# Shaping a minibinder against dephospho-CoA kinase

A surface that mixes oily side chains with charged ones poses a chemical problem: a binder must cover the former without stripping water from charges it cannot pair. The helices of this site on a Bacillaceae dephospho-CoA kinase presented such a mixture to a 67-residue minibinder. All structures and changes in binding described here were computed, not measured.

Target: MKEKELRIALIGKMRSGKDSVGGYLVGTKGFQRFAFGTGIKRVVQLLYPEVNLLTKPRKLYQKIGQKLREFDPVIWINYLDYEVERWVYSAKKSRPDLSVHIVVTDVRQMNEVKYLKEQGYLLVKVETDEGIRLQRIKDAGDDYSEEDLCHETEIAVDTLPYDYLITNNGTLEELQIQAEQLYQEVRK

Starting binder: MKEFTDDELALLYFIFVLYLQMRSDEENGIIIEKGEKFPSKIFKKAKKKFSEEIIEEAERLADEALR

Backbone model:
């Protein structure tokens, strides 16, 4: 019997646990991961090939992302839409009966939310108490300033609508249980 | 002397790379959508906004990056 095709979009601040939820879906449920920021990284890679992307040059990503949005406010949305369609086409060309599951991991803006709702994504907020989240940032050795934590895109996350809430104030195992519950709920 | 900013080059570079990828996809039998595709639409938008000089420079840079 063909499985219901699932589309999930994750909303959350840095170190909220959204990437752990995404990783669980990819690793255990066969989801394919996409991100609005992938195009931005590609531009940075083309223009600044000497930049080590593993160091996550956030200010450069923010600058490039914002500048190209000034030219076309939907440029990163349409890029992701095109990449998803490329991937879906290729997957179903070789396996026509394949159920395709998609997770988008970096929703940060209202126009992205509107696009995702139109494409049938369930919006899932992953939320962690602020004190716990900031301690996790410190413990992970992330290179974030207070300015980065207060950047426009981080603050905007608090205002975005969602359909489902995951609270991540405990262990990784507790978070994975909630990710499993999410999966079982949306597949119905 | 340069007549354009790094940000303009970034935009055009991205657009040309996407356009060339679309052409390569079509050569390999990957037909994603009906009608005008996103790489073509954004490419046309850029040609209306930027001078021929910056468009030609971006084309040169994108061709070099994809070889």
């Amino acid at each position: 019997m063909k499985e219901k095709e699932l589309r999930i979009a994750l909303i959350g601040k840095m170190r909220s646990g959204k990437d752990s939820v995404g990783g669980y879906l990819v690793g255990t449920k066969g989801f394919q991961r996409f991100a609005f920021g992938t195009g931005i990284k590609r531009v940075v890679q083309l223009l600044y090939p000497e930049v080590n992307l593993l160091t996550k040059p956030r200010k450069l990503y923010q600058k490039i992302g914002q500048k190209l949005r000034e030219f076309d406010p939907v440029i990163w949305i349409n890029y992701l839409d095109y990449e998803v369609e490329r991937w879906v086409y290729s997957a179903k060309k070789s396996r026509p009966d394949l159920s395709v599951h998609i997770v988008v991991t970096d929703v940060r803006q209202m126009n992205e939310v509107k696009y995702l709702k139109e494409q049938g994504y369930l919006l899932v907020k992953v939320e962690t108490d602020e004190g716990i989240r900031l301690q996790r940032i410190k413990d992970a050795g992330d290179d974030y300033s207070e300015e980065d934590l207060c950047h426009e895109t981080e603050i905007a996350v608090d205002t975005l609508p969602y359909d489902y809430l995951i609270t991540n104030n405990g262990t990784l195992e507790e978070l994975q249980i909630q990710a499993e519950q999410l999966y079982q709920e949306v597949r119905k | 002397m340069k007549e354009f900013t790094d940000d303009e080059l970034a935009l055009l570079y991205f657009i040309f790379v996407l356009y060339l990828q679309m052409r390569s996809d079509e050569e390999n039998g990957i037909i994603i959508e009906k009608g005008e595709k996103f790489p073509s639409k954004i490419f046309k938008k850029a040609k209306k906004k930027f001078s021929e000089e910056i468009i030609e420079e971006a084309e040169r840079l994108a061709d070099e990056a994809l070889r």

Initially, the binder's first helix lay against target Leu46, Leu47, Leu68 and Tyr79, and its second against target Phe71 and Tyr82. Each variant carried mutations in the working design, the best binder so far.

## Asp6 to Glu and Leu11 to Ala

This double mutant was classified as reducing predicted affinity and was dropped. In the first helix, Leu11 had rested on target Leu68 and Phe71, while Asp6 only grazed target Leu47 and Tyr48. The variant could not be placed reliably. Alanine may have left a hydrophobic gap, but neither mutation was tested alone.

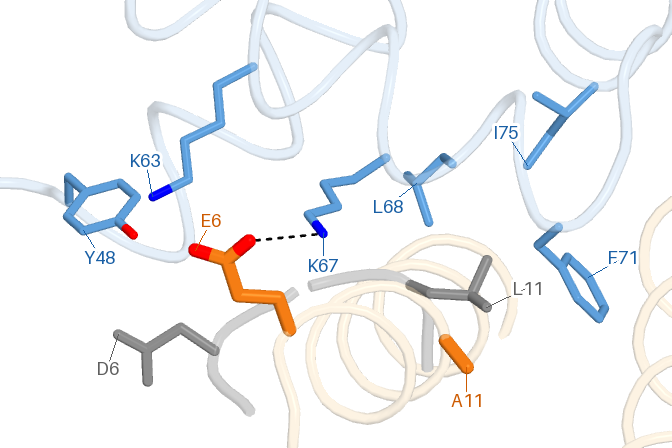
Leu11 to Ala and Asp6 to Glu near target Tyr48, Leu68 and Phe71, with old side chains gray, new ones orange and target residues blue. Here and below, any dashes link polar atoms that lie close in one sampled model; a bond that most other predictions lack is treated as absent in the text.

## Lys34 to Arg and Pro39 to Ile

For this variant, the interface was predicted to bind better, and both second-helix mutations were kept. Lys34 had lacked a steady partner, whereas Arg34 formed salt bridges with target Asp81 and Glu85. Ile39, like proline, lay against target Tyr82, which binder Leu18 now also reached. Charge pairing or a more regular helix could have helped.

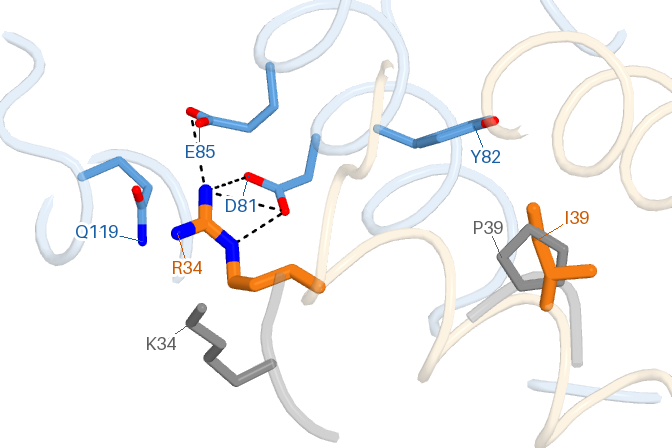
Lys34 to Arg and Pro39 to Ile near target Asp81, Tyr82 and Glu85, with the old binder laid onto the new pose.

## Asp7 to Ser and Gly35 to Asp

In this mutant, modelled binding was greatly diminished, and it was discarded. Asp7 had paired with target Lys67, and Gly35 had brushed target Tyr82. No dependable arrangement emerged. Serine gave up a complementary charge, and Asp35 may have crowded the tyrosine.

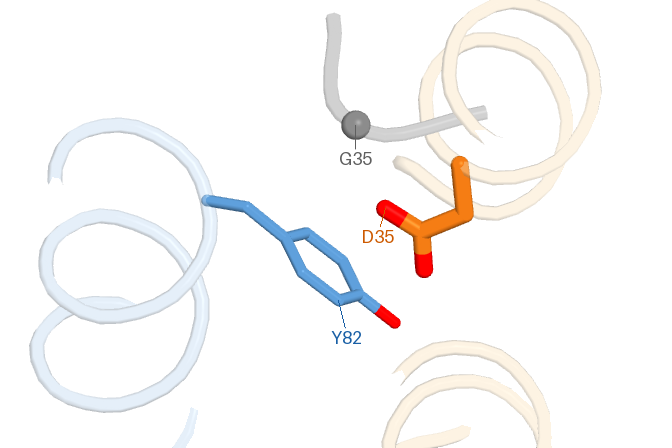
Gly35 to Asp beside target Tyr82, with the variant laid onto the earlier pose.

## Arg34 to Asn

With Arg34 changed to Asn, affinity was expected to stay about the same, so arginine remained. Asparagine barely reached target Asp81 and Glu85, arginine's salt-bridge partners. Those bridges apparently added little, perhaps because water competed for the charges, which hinted that Ile39 had mattered more in the earlier gain.

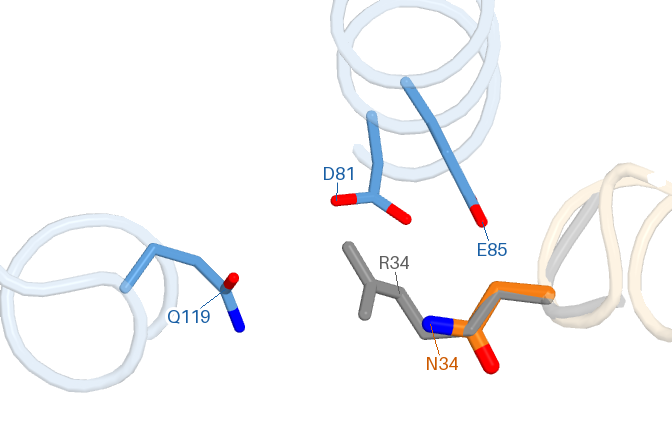
Arg34 to Asn near target Asp81 and Glu85.

## Gln21 to Asp

The Gln21 to Asp variant seemed, by prediction, to bind more strongly than the working design, and replaced it. On the first helix, glutamine had hydrogen-bonded to target Glu83 and leaned on target Arg86. Aspartate formed salt bridges with target Arg42 and Arg86, plus a hydrogen bond to target Tyr79. A compact negative group plausibly suited these neighbouring positive charges better than a neutral amide.

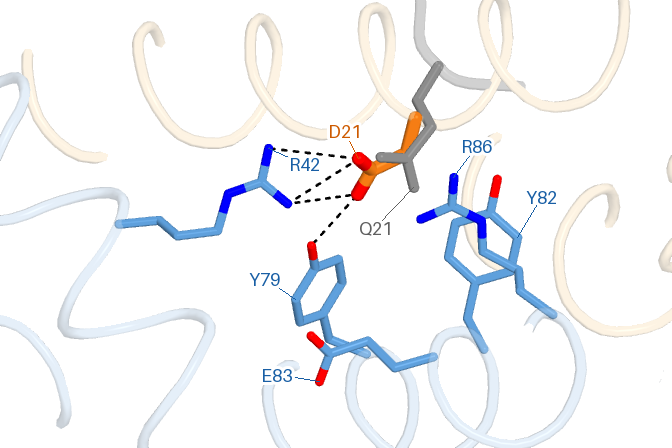
Gln21 to Asp among target Arg42, Tyr79, Glu83 and Arg86.

## Tyr13 to Arg and Ile39 to Trp

Placed in the working design, this pair shifted computed binding unfavorably and was rejected. Binder position 13 still touched target Leu46 and Leu47, and position 39 still met target Tyr82, so their contacts explained little. Elsewhere, binder Asp6 lost a hydrogen bond to target Tyr48, and binder Leu9 left target Leu47.

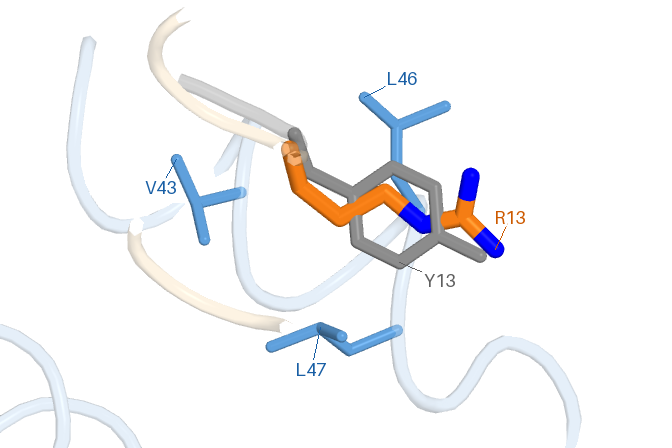
Tyr13 to Arg beside target Val43, Leu46 and Leu47.

## Leu11 to Trp and Ala46 to His

The prediction classed this mutant as strongly affinity-reducing, and it was set aside. Leu11 had pressed against target Phe71, which Ala46 skimmed from the second helix. Two larger rings may have overfilled that space, although no trustworthy model of the complex showed this.

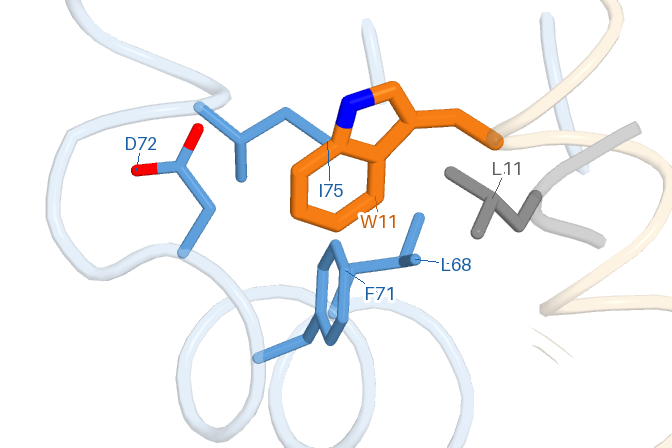
Leu11 to Trp near target Leu68, Phe71 and Ile75.

## Phe14 to Thr, Arg34 to Lys and Lys45 to Arg

For this variant, predicted binding was far worse, and nothing was kept. Phe14 had nestled among target Val43, Leu68, Ile75, Trp76 and Tyr79, while binder Arg34 and Lys45 had made salt bridges. The variant's placement was uncertain. Small, polar threonine probably filled that hydrophobic pocket poorly, but its effect was not isolated.

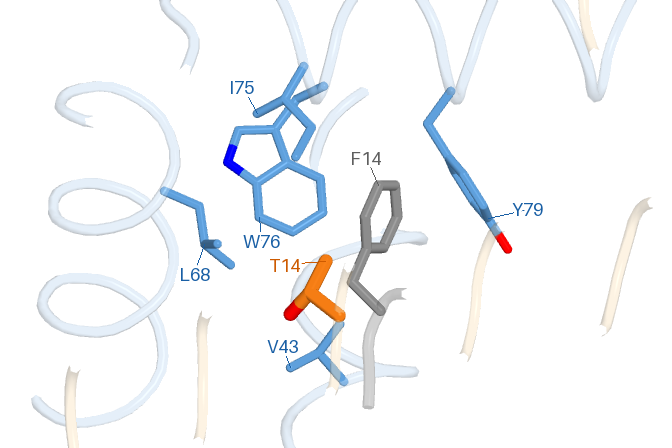
Phe14 to Thr among target Val43, Leu68, Ile75, Trp76 and Tyr79.

## Asp6 to Glu and Ile32 to Ser

This mutant showed enhanced binding in the model and became the working design. Glu6 kept the hydrogen bond to target Tyr48 and, being longer, also paired with target Lys63 and touched target Ile64. In the binder's loop, Ser32 gave up isoleucine's contacts with target Arg86 and Tyr89 but hydrogen-bonded to target Glu85. Either could have helped, and the tolerance of Glu6 cast suspicion on Ala11 in the first variant.

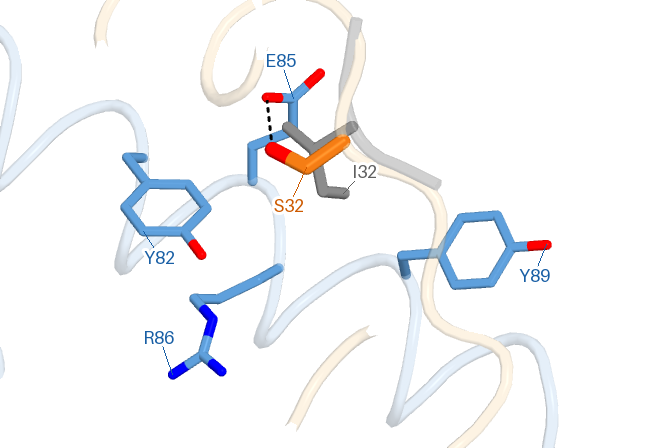
Ile32 to Ser near target Tyr82, Glu85, Arg86 and Tyr89.

## Phe38 to Tyr and Glu53 to Lys

With these mutations, affinity was expected to fall sharply, and both were dropped. Phe38, on the second helix, had contacted target Ile75, Asn78 and Tyr79. Tyrosine retained only Asn78 of these and hydrogen-bonded to target Asp72, suggesting that its hydroxyl drew the ring away from hydrophobic partners. Position 53, in the binder's third helix, had no steady contact either way, though its charge reversal could have acted indirectly.

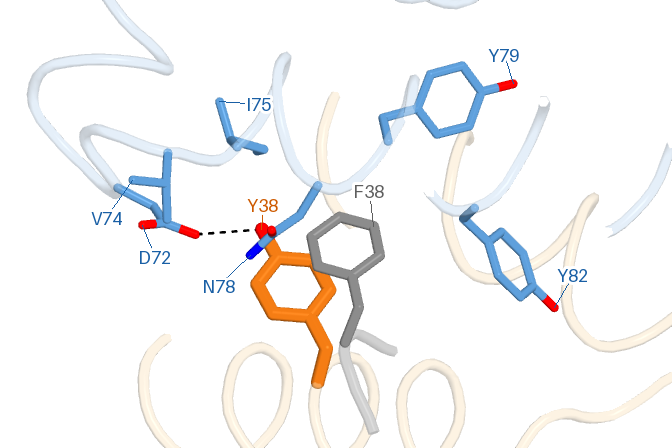
Phe38 to Tyr near target Asp72, Ile75, Asn78 and Tyr79.

## Ile42 to Gln

The Ile42 to Gln variant appeared in the calculation to bind far less strongly than the working design, so isoleucine stayed. From the second helix it had covered target Phe71, Asp72 and Ile75, whereas glutamine offered only a hydrogen bond to that aspartate. The polar bond apparently could not repay the lost nonpolar packing.

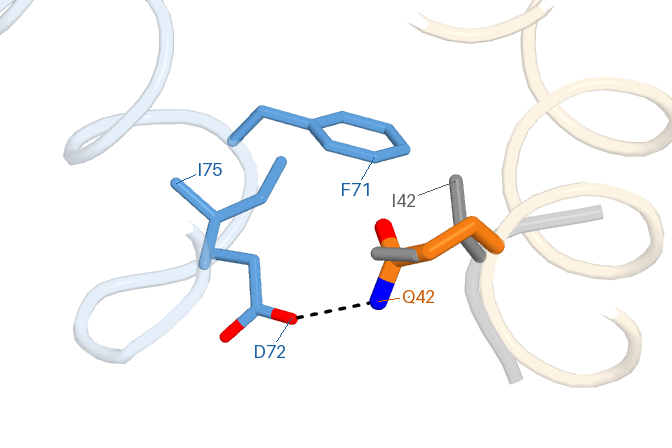
Ile42 to Gln beside target Phe71, Asp72 and Ile75.

## Ala10 to Leu and Arg34 to Lys

Introduced together, these mutations shifted predicted binding very unfavorably and were discarded. Ala10 had sat against target Leu68, but leucine met target Phe71 instead, and nearby binder Glu6 and Asp7 lost contacts. Lys34 still paired with target Asp81 but let go of target Glu85. Since Asn34 had been tolerated earlier, crowding at position 10 seemed the likelier cause, though unproven.

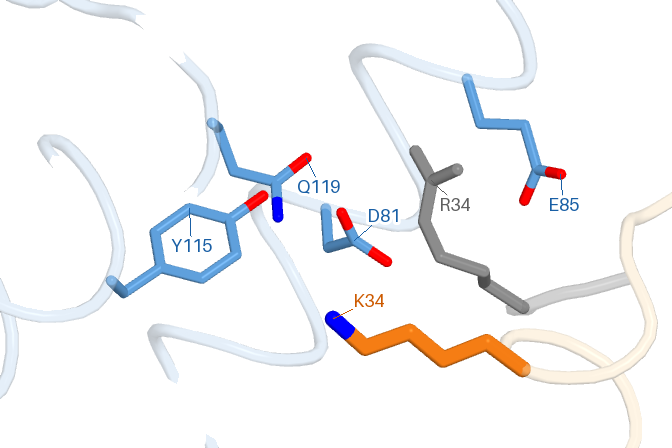
Arg34 to Lys near target Asp81 and Glu85.

## Leu9 to Met, Ile39 to Glu and Lys45 to Leu

This triple mutant was classified as greatly reducing computed affinity and was not retained. Met9 scarcely reached target Leu47, leucine's former partner, and Glu39 lost contact with target Tyr82. Leu45 still touched target Phe71 but lacked lysine's hydrogen bond to that residue's backbone and its salt bridge with target Asp72. Any of these losses could have contributed.

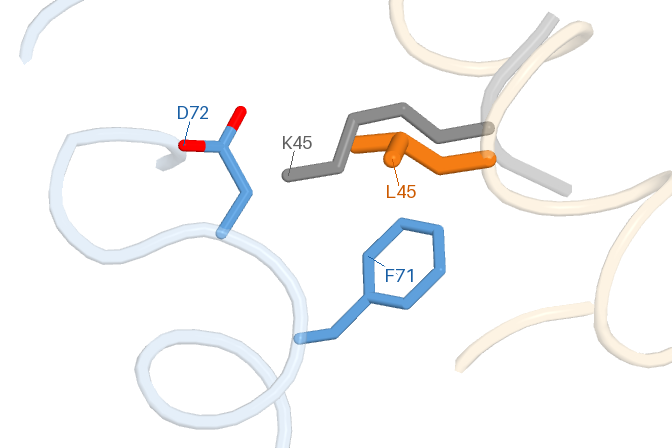
Lys45 to Leu beside target Phe71 and Asp72.

## Phe14 to Met and Asp25 to Lys

For this variant, the modelled interface bound worse, leaving the working design unchanged. The binder shifted, and Met14 traded target Ile75, Trp76 and Tyr79 for target Leu47 and Ile64. Asp25 had paired with target Arg86. Lysine paired with target Glu83 instead, but sat near the like charges of target Arg42 and Arg86. Both repulsion and lost aromatic packing were plausible causes.

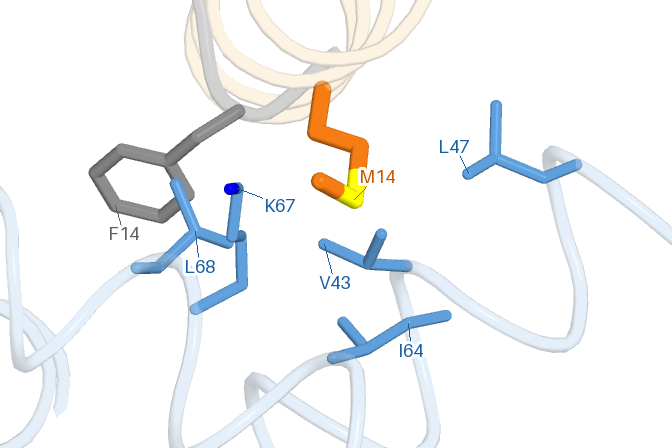
Phe14 to Met near target Val43, Leu47, Ile64 and Leu68, with the old binder laid onto the new pose.

## Tyr13 to His, Phe16 to Ala and Leu20 to Ile

In this first-helix mutant, predicted binding was enhanced, and all three mutations were kept. His13 preserved contact with target Leu46 and Leu47, Ala16 largely withdrew from target Leu46, and position 20 remained peripheral. These contacts did not explain the gain. The helix may have settled differently, since binder Val17 gained target Val43 and binder Asp21 regained a salt bridge with target Arg86, lost when Glu6 and Ser32 arrived.

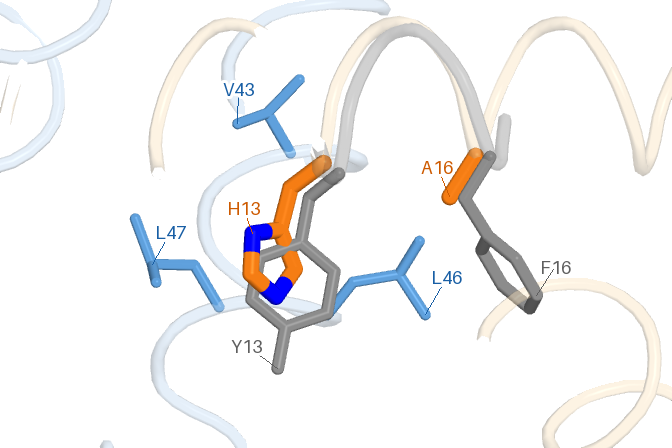
Tyr13 to His and Phe16 to Ala near target Val43, Leu46 and Leu47.

## The resulting design and the target's preferences

That last variant was the best overall, with a confidently modelled interface and far better predicted binding than the start. It carried Glu6, His13, Ala16, Ile20, Asp21, Ser32, Arg34 and Ile39.

Final binder: MKEFTEDELALLHFIAVLYIDMRSDEENGIISERGEKFISKIFKKAKKKFSEEIIEEAERLADEALR

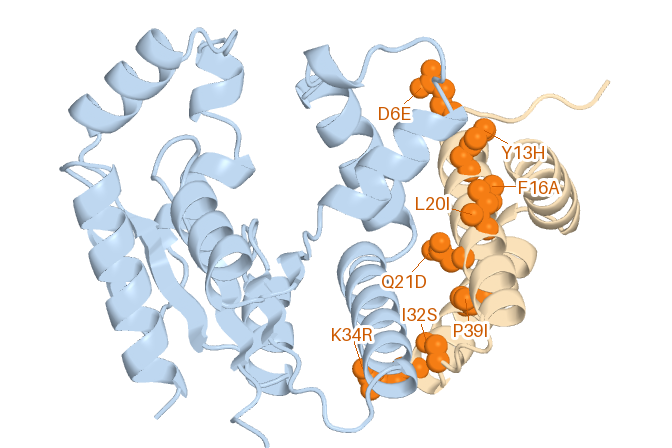
The final complex, with the target pale blue, the binder pale orange and side chains that differ from the start as orange spheres.

The predictions favored a hydrophobic centre on the binder: phenylalanines at 14 and 38 against target Ile75 and Tyr79, leucine at 11 against target Leu68 and Phe71, and isoleucines at 39 and 42 against target Tyr82 and Ile75, respectively. Around it, they favored acids at binder positions 21 and 25 facing the target's Arg42 and Arg86 patch, acids at 6 and 7 facing target Lys63 and Lys67, serine at 32 beside target Glu85, and lysine at 45 reaching the backbone of target Phe71.

Single mutations supported Asp21 and Ile42 and suggested latitude at binder position 34, while the other preferences rested on combined changes. With that caution, the predictions argued against extra bulk at binder position 10, much smaller or larger residues at 11, added polarity at 14, 38, 39 or 42, and positive charge beside the target's arginine pair.